# Side-chain preferences at a minibinder interface with NoeI

A tryptophan on a strand near the target's amino terminus lay at the centre of the binding site, where a helix and a strand of a 90-residue minibinder both reached it. The target was the 2-O-methyltransferase NoeI from Fundidesulfovibrio.

Target sequence: MRTIPWTVHRHTPPLERLARLIPCARFVVDGGAHKGRTVERFLDAWPTARVLAYEPQPRLARKLAKRFAHNESVQVRQAALGSATGRLELNVLERPTCSSLLCPSGIREKHVGKSLELTERVEVDIVRLDAETADAPDILKLDLQGYELEALRGAQLLLPRVAAVLCEVSFTPLYQGQPLAWDLADWMATQGFRLEALYDPWTCPDGSMPSADALFLHD

Starting binder sequence: MTRSELIRAAVPIMYLITQVLNDARSREELAAAYAALEEVFASLGLSVRFTPDGDDVEILATPSAYALMAAATDEEIDERERRARAELRR

Computed backbone of the complex, before any changes:
Amino acid sequence: MRTIPWTVHRHTPPLERLARLIPCARFVVDGGAHKGRTVERFLDAWPTARVLAYEPQPRLARKLAKRFAHNESVQVRQAALGSATGRLELNVLERPTCSSLLCPSGIREKHVGKSLELTERVEVDIVRLDAETADAPDILKLDLQGYELEALRGAQLLLPRVAAVLCEVSFTPLYQGQPLAWDLADWMATQGFRLEALYDPWTCPDGSMPSADALFLHD
Amino acid sequence: MTRSELIRAAVPIMYLITQVLNDARSREELAAAYAALEEVFASLGLSVRFTPDGDDVEILATPSAYALMAAATDEEIDERERRARAELRR
């Protein structure tokens, strides 16, 4: 019988794998840049690449813009990636990295053992990546706390020329109405991408795995 | 085999790995846990191997084995966990 190999990289960051697979990336989009740690790692891996970074939270976007103000290779946009241009309310939580355009389900709170209360709602700009740039990135990184499929749909015209998509996926609905990992994998397959592997799974003591990073490569 | 069946199978596989490895407190117990997991997975038609540092889980299986794993009920997963733990005590 024919067998199919597959790998879960429990502790190996996906960026090391990407740097080997795509050693000469020239354009990278970071669709949830937060404070810019991932942007710095992209610049370390690809020193000559340009980075287009999206962060919808005003305070984080200001910090991000200041952090990279004198780096001409980095462009910062205060917006969230999505499937339609417009404005939506972002649910800002006590832990800002968990903030989302979707409503929390409560499942994350069970795993972290404390309340992650909504602290405010902020109206943010939503943009389509297709409308933001004519050039496709070599690497599209998404960590959008449930909005990944919307962002991918907004990039659909670019996807045929994108080499890799690195996307946080969820195996349980951490947010209400959130597409799950298999929903994204099926959609990505229709776009010509194969799942390469899973990276950095969040594994809980009870054995559950709420999320992981998924690397998709263009066929 | 669909991409969704492959990624769905990761959930119960990682559940079993996590549950069995959580109790290991020494290098010897960890090695025994790896061996028990490999044996339980082999009985399910999955070749699961851990790299020496434990950072990677390499899985090799037929499409039907992935599909069975993806479709496993909570009760089936609990039974497999109990079996792996019993292997540890031997």
């Amino acid at each position: 019988m024919r067998t199919i190999p597959w790998t879960v990289h429990r502790h190996t960051p996906p960026l090391e794998r990407l740097a080997r697979l795509i050693p000469c990336a020239r354009f990278v989009v970071d669709g949830g840049a937060h404070k810019g740690r991932t942007v710095e790692r992209f610049l370390d891996a690809w020193p000559t690449a340009r980075v287009l970074a999206y962060e919808p939270q005003p305070r984080l976007a200001r910090k991000l813009a200041k952090r990279f103000a004198h780096n001409e290779s980095v462009q910062v946009r205060q917006a969230a990636l999505g499937s339609a241009t417009g404005r939506l309310e972002l649910n800002v939580l006590e832990r800002p990295t968990c903030s989302s355009l979707l409503c929390p389900s409560g499942i994350r709170e069970k795993h972290v053992g404390k309340s992650l209360e909504l602290t405010e709602r902020v109206e943010v700009d939503i943009v389509r990546l297709d409308a933001e740039t004519a050039d496709a990135p070599d690497i599209l990184k998404l960590d959008l706390q449930g909005y990944e499929l919307e962002a991918l749909r907004g990039a659909q015209l670019l996807l045929p020329r994108v080499a890799a998509v690195l996307c946080e996926v969820s195996f349980t609905p951490l947010y209400q109405g959130q597409p799950l990992a298999w929903d994204l994998a099926d959609w990505m397959a229709t776009q010509g991408f194969r799942l390469e592997a899973l990276y950095d799974p969040w594994t809980c003591p009870d054995g559950s795995m709420p999320s992981a990073d998924a690397l998709f490569l263009h066929d | 085999m669909t991409r969704s069946e492959l990624i769905r199978a990761a959930v119960p596989i990682m559940y079993l790995i996590t549950q069995v490895l959580n109790d290991a407190r020494s290098r010897e117990e960890l090695a025994a846990a790896y061996a028990a997991l490999e044996e339980v997975f082999a009985s399910l038609g999955l070749s699961v191997r851990f790299t020496p540092d434990g950072d990677d889980v390499e899985i090799l299986a037929t499409p039907s084995a992935y599909a069975l794993m993806a479709a496993a009920t909570d009760e089936e997963i609990d039974e497999r966990e109990r079996r792996a733990r019993a292997e540890l005590r031997r």

All structures, and all verdicts on whether a swap strengthened, weakened or maintained binding, came from computation rather than experiment.

In the starting model, the binder's second strand paired through backbone hydrogen bonds with the target strand carrying that tryptophan, Trp6. The binder's first helix ran from a hydrophobic patch around target Phe171 and Trp182 to the target loop spanning Pro205 to Met209. Each variant was made from, and compared with, the best design up to that point, called the baseline. Swaps always refer to binder residues.

## The paired strand and the loop around target Gly207

Asp56Glu ranked about level with the starting design. On the binder's second strand, the aspartate had hydrogen-bonded to target His9 and Thr12, whereas the longer glutamate only rested against His9. A backbone bond between binder Asp55 and target His11 also disappeared, suggesting that these polar links contributed little.

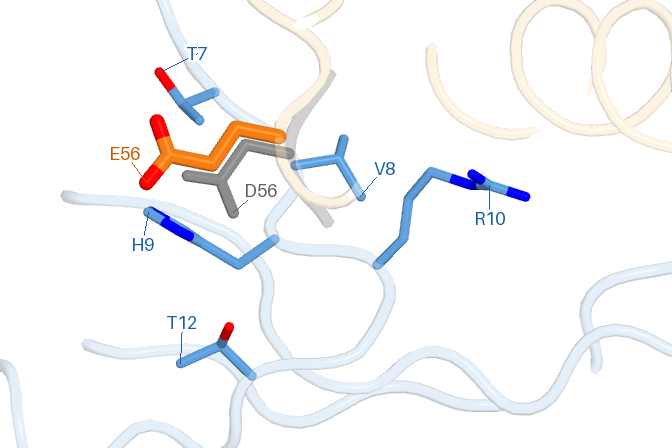
Asp56Glu near target His9 and Thr12, with the old side chain in gray, the new one in orange and target residues in blue. The close-ups each come from a single predicted structure, whose polar contacts are dashed; the description keeps to bonds found in a majority of the models.

Tyr15Phe + Gln19Phe was expected to be a weaker binder. Both positions lay on the first helix, facing target Gly207. Phe15 kept that contact, while Phe19 touched target Asp206 and Gly207 but could not make the glutamine's hydrogen bond to the Gly207 backbone. The loop may prefer polar partners, although neither swap was tested alone.

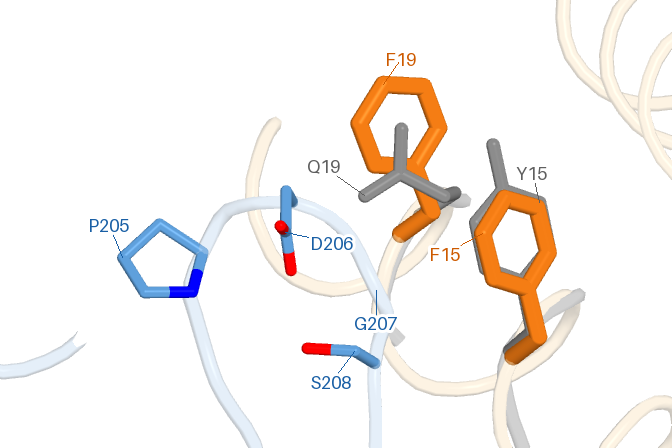
Tyr15Phe + Gln19Phe beside target Pro205, Asp206, Gly207 and Ser208.

Ile59Ala left the ranking essentially unchanged. Alanine preserved this strand position's backbone pairing and contact with target Trp6, which binder Ile13 now also touched, while binder Asp56 lost its bond to target Thr12. A bulky side chain seemed unnecessary here.

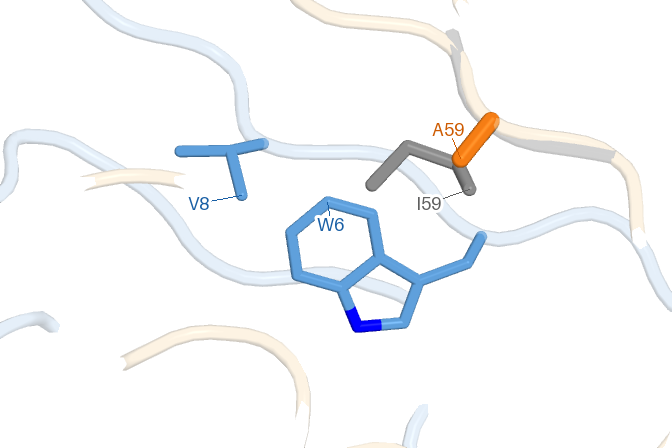
Ile59Ala with target Trp6 and Val8.

Thr62Gly ranked far worse. The threonine, in the loop after the binder's second strand, had lain against target Met1. The variant could not be placed reliably on the target, so no new contacts explained the drop. Glycine may have made the end of the strand too flexible.

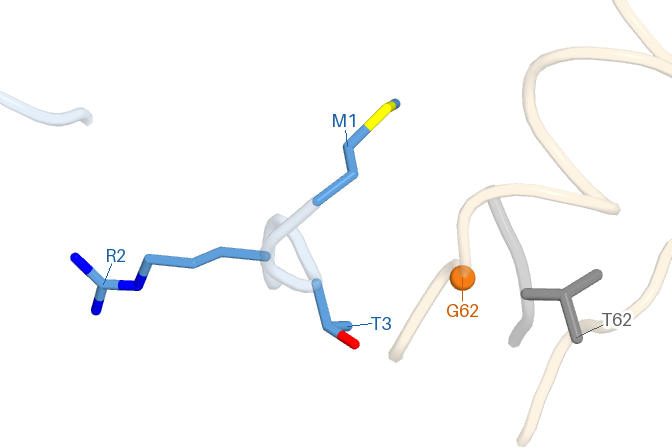
Thr62Gly near target Met1, Arg2 and Thr3.

## The face of the first helix

Ile7Val + Asp55Glu ranked on a par with the baseline, which was still the starting design. Binder Ile7 had nestled among target Phe171, Ala181, Trp182, Leu195 and Leu198, and the shorter valine no longer reached the leucines. In the binder's loop, Glu55 stayed against target His11 but lost the backbone bonds to Arg10 and His11. Together, these losses appeared tolerable.

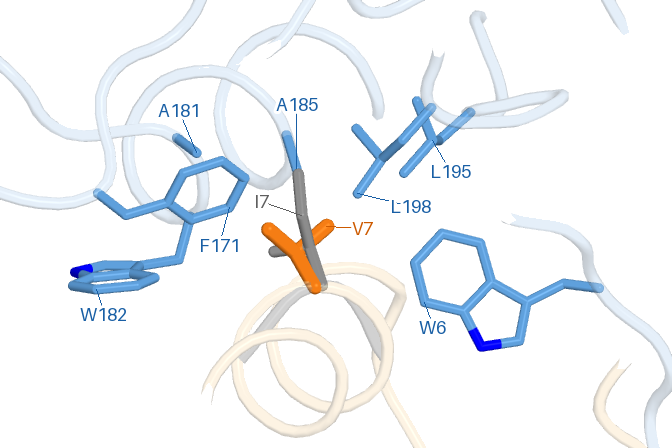
Ile7Val amid target Phe171, Ala181, Trp182, Leu195 and Leu198.

A far weaker binder was expected from Ile7Trp + Asn22Tyr. The swaps replaced the isoleucine in the hydrophobic patch and an asparagine, further along the helix, that had hydrogen-bonded to the backbone of target Pro205. No dependable arrangement of the complex emerged. Tryptophan was plausibly too large for the patch, but the tyrosine could also have been responsible.

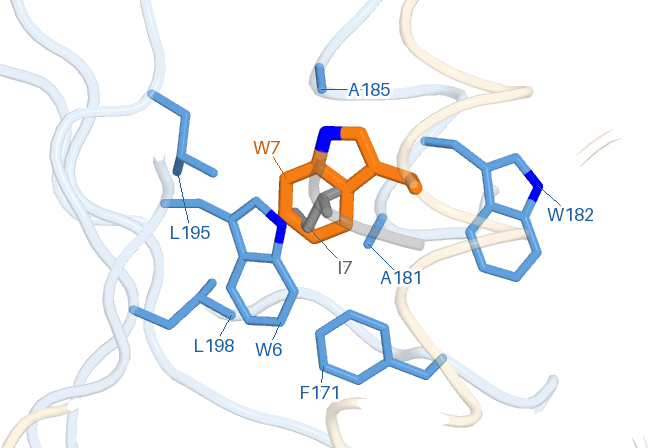
Ile7Trp with target Trp6, Phe171, Trp182, Leu195 and Leu198.

Tyr15Arg ranked better and became the baseline. Arginine lay against target Gly207, as tyrosine had. Elsewhere, binder Gln19 shifted its hydrogen bond from the backbone of target Gly207 to that of Asp206, and binder Ser4 gained one to target Asp186. A flexible, positive side chain may have suited the neighbourhood of the acidic Asp206, although no salt bridge was seen.

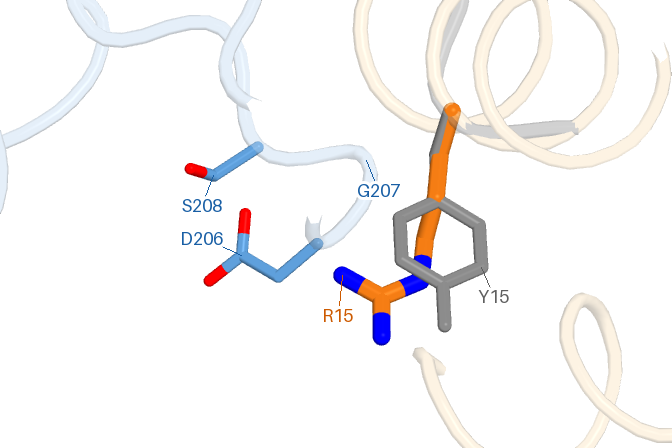
Tyr15Arg beside target Asp206, Gly207 and Ser208.

Leu6Arg + Ile7Leu ranked much like this new baseline and was not retained. Binder Arg6 kept the leucine's contacts with target Ile4 and Trp6 and added hydrogen bonds to that strand, while Leu7 met the same hydrophobic residues as isoleucine. Target Asp186 gained a salt bridge to binder Arg3 but lost its bond to binder Ser4, so gains and losses may have cancelled.

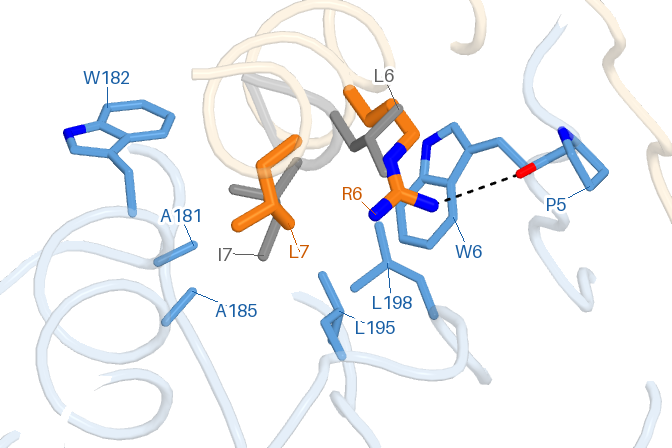
Leu6Arg + Ile7Leu near target Pro5, Trp6, Trp182, Leu195 and Leu198.

## The target's amino-terminal segment

With Arg15Leu + Leu60His, the design ranked far worse. Leu15 still touched target Gly207, but without the arginine's charge. On the binder's strand, Leu60 had covered target Thr3, Ile4 and Pro5, whereas histidine reached only Pro5. Binder Ser4 also lost its hold on target Trp182 and Asp186. The cost could not be assigned to either swap alone.

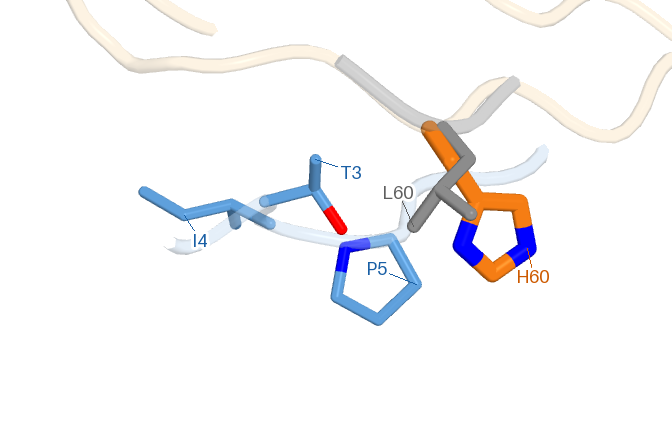
Leu60His with target Thr3, Ile4 and Pro5.

Met1Ile + Tyr66Gln was expected to bind far more weakly. Both original binder residues had leaned on target Ile4, and Tyr66, in the third helix, had also hydrogen-bonded to its backbone. The variant's position on the target was uncertain. Losing a ring that supplied both packing and a hydrogen bond was a plausible cause, though not an isolated one.

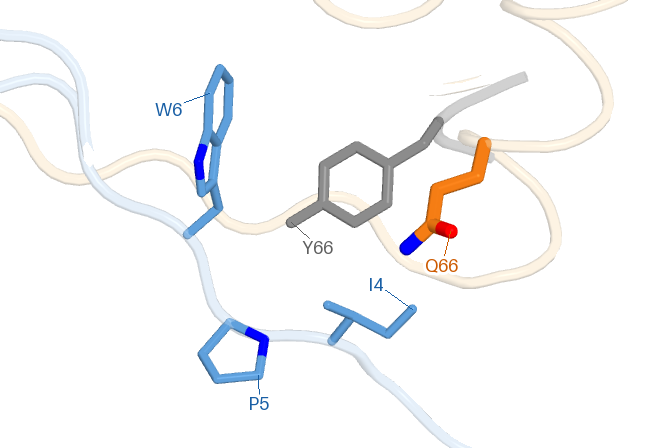
Tyr66Gln, overlaid on the earlier design's pose, near target Ile4, Pro5 and Trp6.

## The hydrophobic centre and adjoining strand

Ala10Phe + Val11Met ranked worse. In the first helix, Ala10 had touched target Trp6, whereas phenylalanine reached target Val8, Phe171, Leu198 and Met209. Met11 added target Trp182 to the valine's contact with Phe171. However, binder Ile7 lost target Leu198, and binder Ser4 lost target Trp182 and Asp186. The added bulk may have unseated the start of the helix.

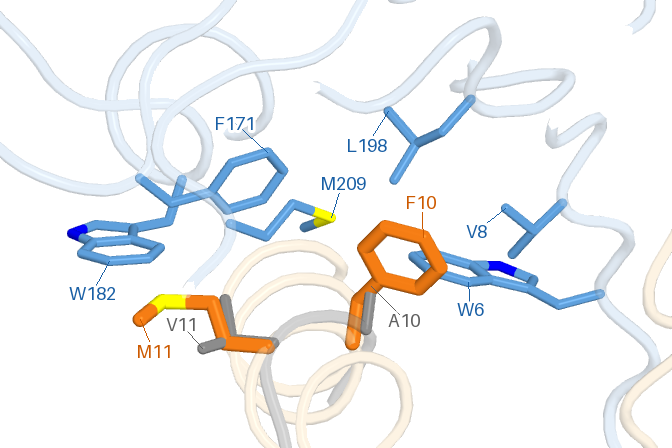
Ala10Phe + Val11Met among target Trp6, Val8, Phe171, Trp182, Leu198 and Met209.

Ala10Leu + Val57Ile made no appreciable difference to the ranking. Leu10 kept target Trp6 and extended to Val8 and Leu198, though binder Ile7 again lost the latter. Ile57, like valine, paired with target Val8 and lay against Arg10. The larger residues seemed to redistribute the packing without improving it.

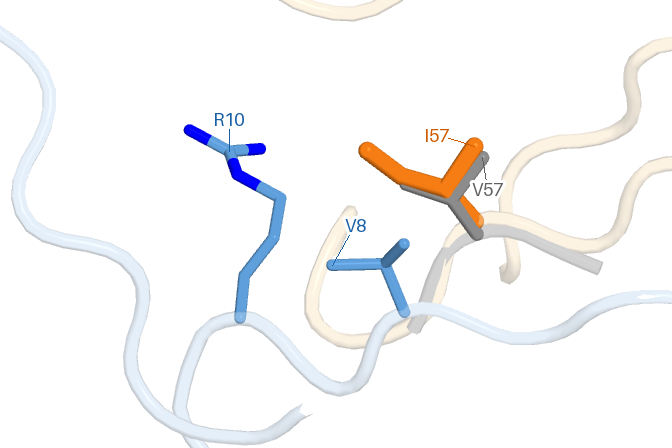
Val57Ile beside target Val8 and Arg10.

Ile7Leu + Leu60Ser was expected to be a stronger binder, and both swaps joined Arg15 in the baseline. Leu7 retained the isoleucine's partners. Ser60 gave up packing against target Thr3 and Ile4, kept Pro5, and hydrogen-bonded to Thr3. Binder Tyr66 also gained a hydrogen bond to target Trp6, and binder Arg3 came against target Arg194. Since Ile7Leu had earlier appeared in a neutral pair, the small polar serine was a plausible contributor, but no variant isolated it.

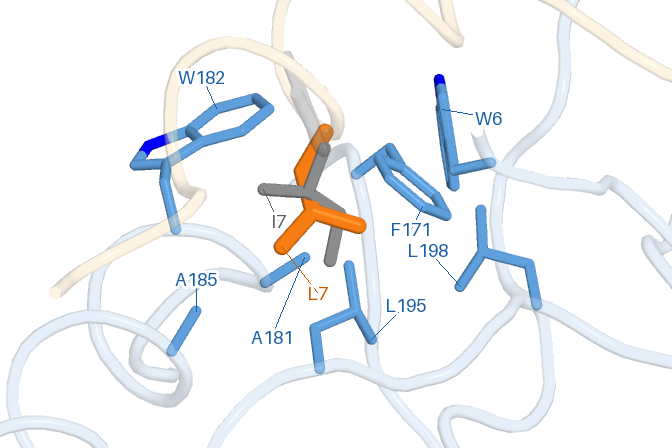
Ile7Leu amid target Phe171, Ala181, Trp182, Leu195 and Leu198.

Arg15Leu + Ile59Asp ranked far worse. The original residues had contacted target Gly207 and Trp6, respectively, and the variant yielded no trustworthy complex. Position 59 had accepted alanine, so a charge beside the tryptophan was a likelier problem than lost bulk. Yet Arg15Leu had now featured in two heavily penalized pairs and could not be excluded.

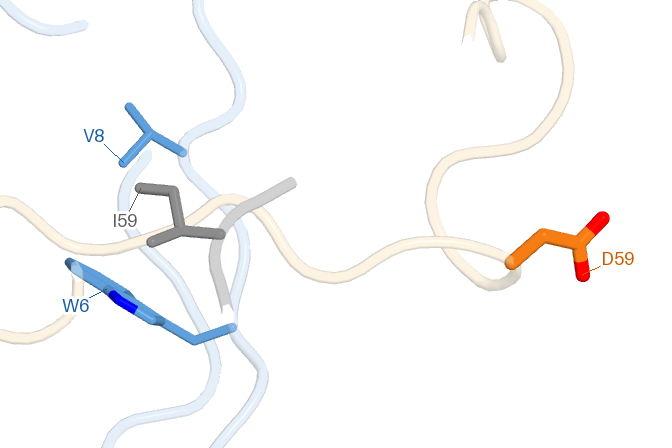
Ile59Asp, overlaid on the earlier design's pose, with target Trp6 and Val8.

## The ends of the helix and strand

Arg3Asp + Gln19Arg ranked better, and both swaps were carried forward. Binder Arg3 had placed a positive charge close to target Arg194. Aspartate kept the contacts with target Arg194 and Leu195 and added a hydrogen bond to the Leu195 backbone. At the helix's other end, Arg19 preserved the bond to the backbone of target Asp206 and settled against Asp206 and Gly207. Both ends now appeared better matched in charge, although their separate contributions were unknown.

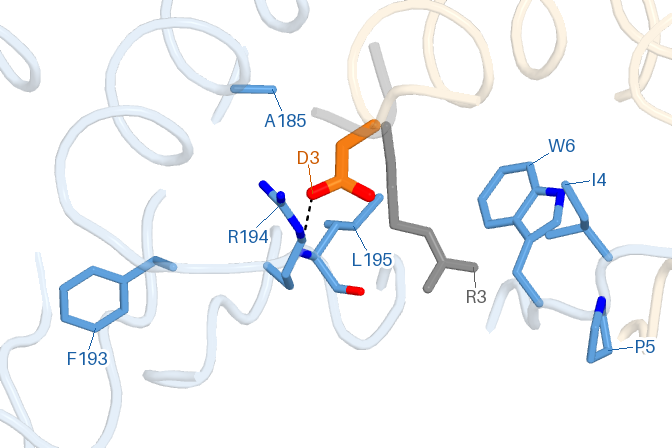
Arg3Asp near target Phe193, Arg194 and Leu195.

Ala61Gly was expected to bind about as well as the updated baseline. Glycine maintained the strand's backbone bond to target Ile4, although binder Asp3 slipped from target Arg194 and binder Ser60 from target Pro5. Position 61 apparently acted mainly through its backbone.

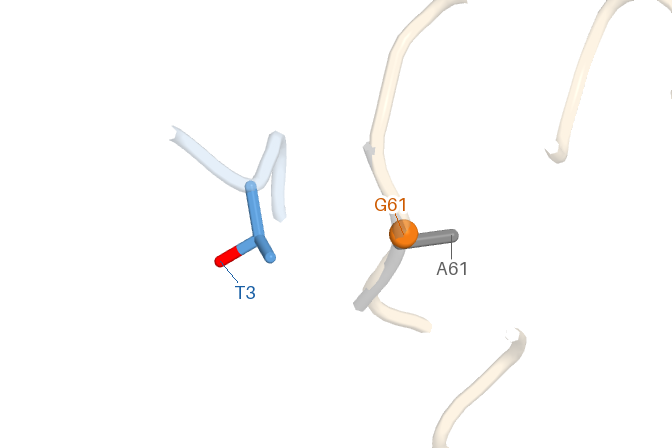
Ala61Gly beside target Thr3.

For Thr62Lys, the ranking held roughly steady. Lysine gave up the threonine's contact with target Met1 and only grazed Arg2 and Thr3. The Met1 contact thus seemed dispensable, making flexibility a likelier explanation than lost packing for the earlier glycine result at this position.

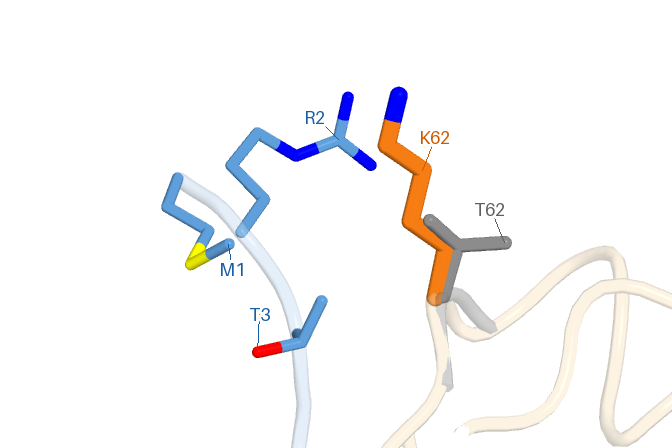
Thr62Lys near target Met1, Arg2 and Thr3.

Asp56Asn + Val57Phe ranked worse. Asn56 kept the hydrogen bond to target His9 but not Thr12, while Phe57 retained the valine's contacts and added packing against target Val8. Bonds from binder Asp55 to target His11 and from binder Arg15 to the target Asp206 backbone were lost. Because Asp56Glu had shed the Thr12 and His11 bonds without evident cost, crowding by phenylalanine was a reasonable, though unproven, explanation.

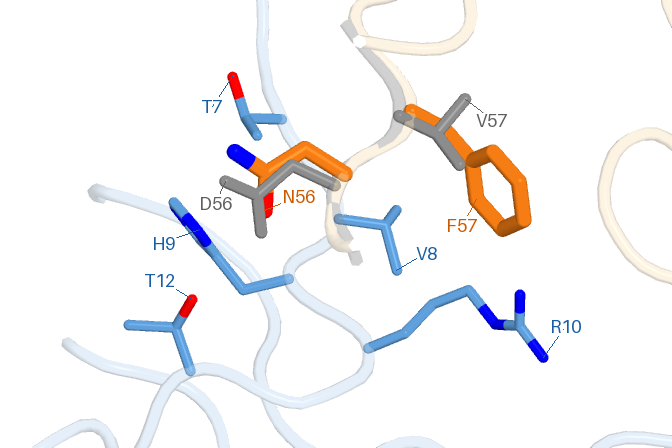
Asp56Asn + Val57Phe with target Val8, His9, Arg10 and Thr12.

## The interface as a whole

The best design carried Arg3Asp + Ile7Leu + Tyr15Arg + Gln19Arg + Leu60Ser and ranked far better than the start, with a confidently predicted interface.

Its sequence was: MTDSELLRAAVPIMRLITRVLNDARSREELAAAYAALEEVFASLGLSVRFTPDGDDVEISATPSAYALMAAATDEEIDERERRARAELRR

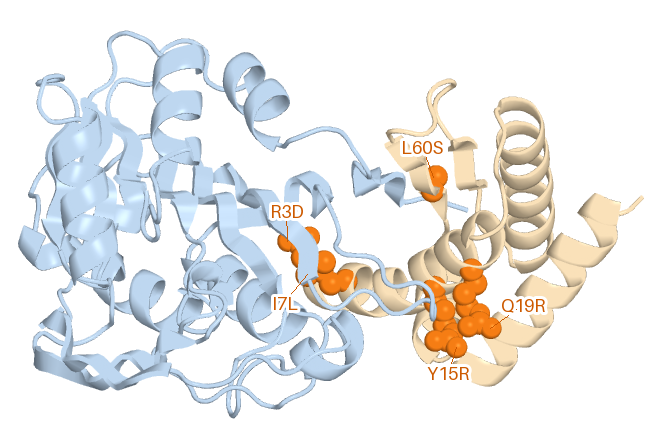
The whole complex, with the target in pale blue, the binder in pale orange and side chains that differ from the start as orange spheres.

The predictions favored a binder whose positions 57, 59 and 61 paired through the backbone with target Val8, Trp6 and Ile4, and whose first helix set a medium-sized aliphatic residue at position 7 into the patch around target Phe171 and Trp182. Modest nonpolar side chains suited binder positions 10, 11, 57 and 59. Around this core, the preferred residues were polar: aspartate at 3 near target Arg194, arginines at 15 and 19 along the target Asp206 loop, serine at 60 beside target Thr3, and tyrosine at 66 against target Ile4 and Trp6. Of the retained swaps, only Tyr15Arg was shown to improve the ranking alone.

The predictions disfavored glycine at binder position 62. On the weaker evidence of paired swaps, they also argued against aromatic bulk at 7, 10 or 57, a negative charge at 59, histidine at 60, removal of Tyr66, and replacing the polar residues at 15, 19 and 22 with more hydrophobic ones.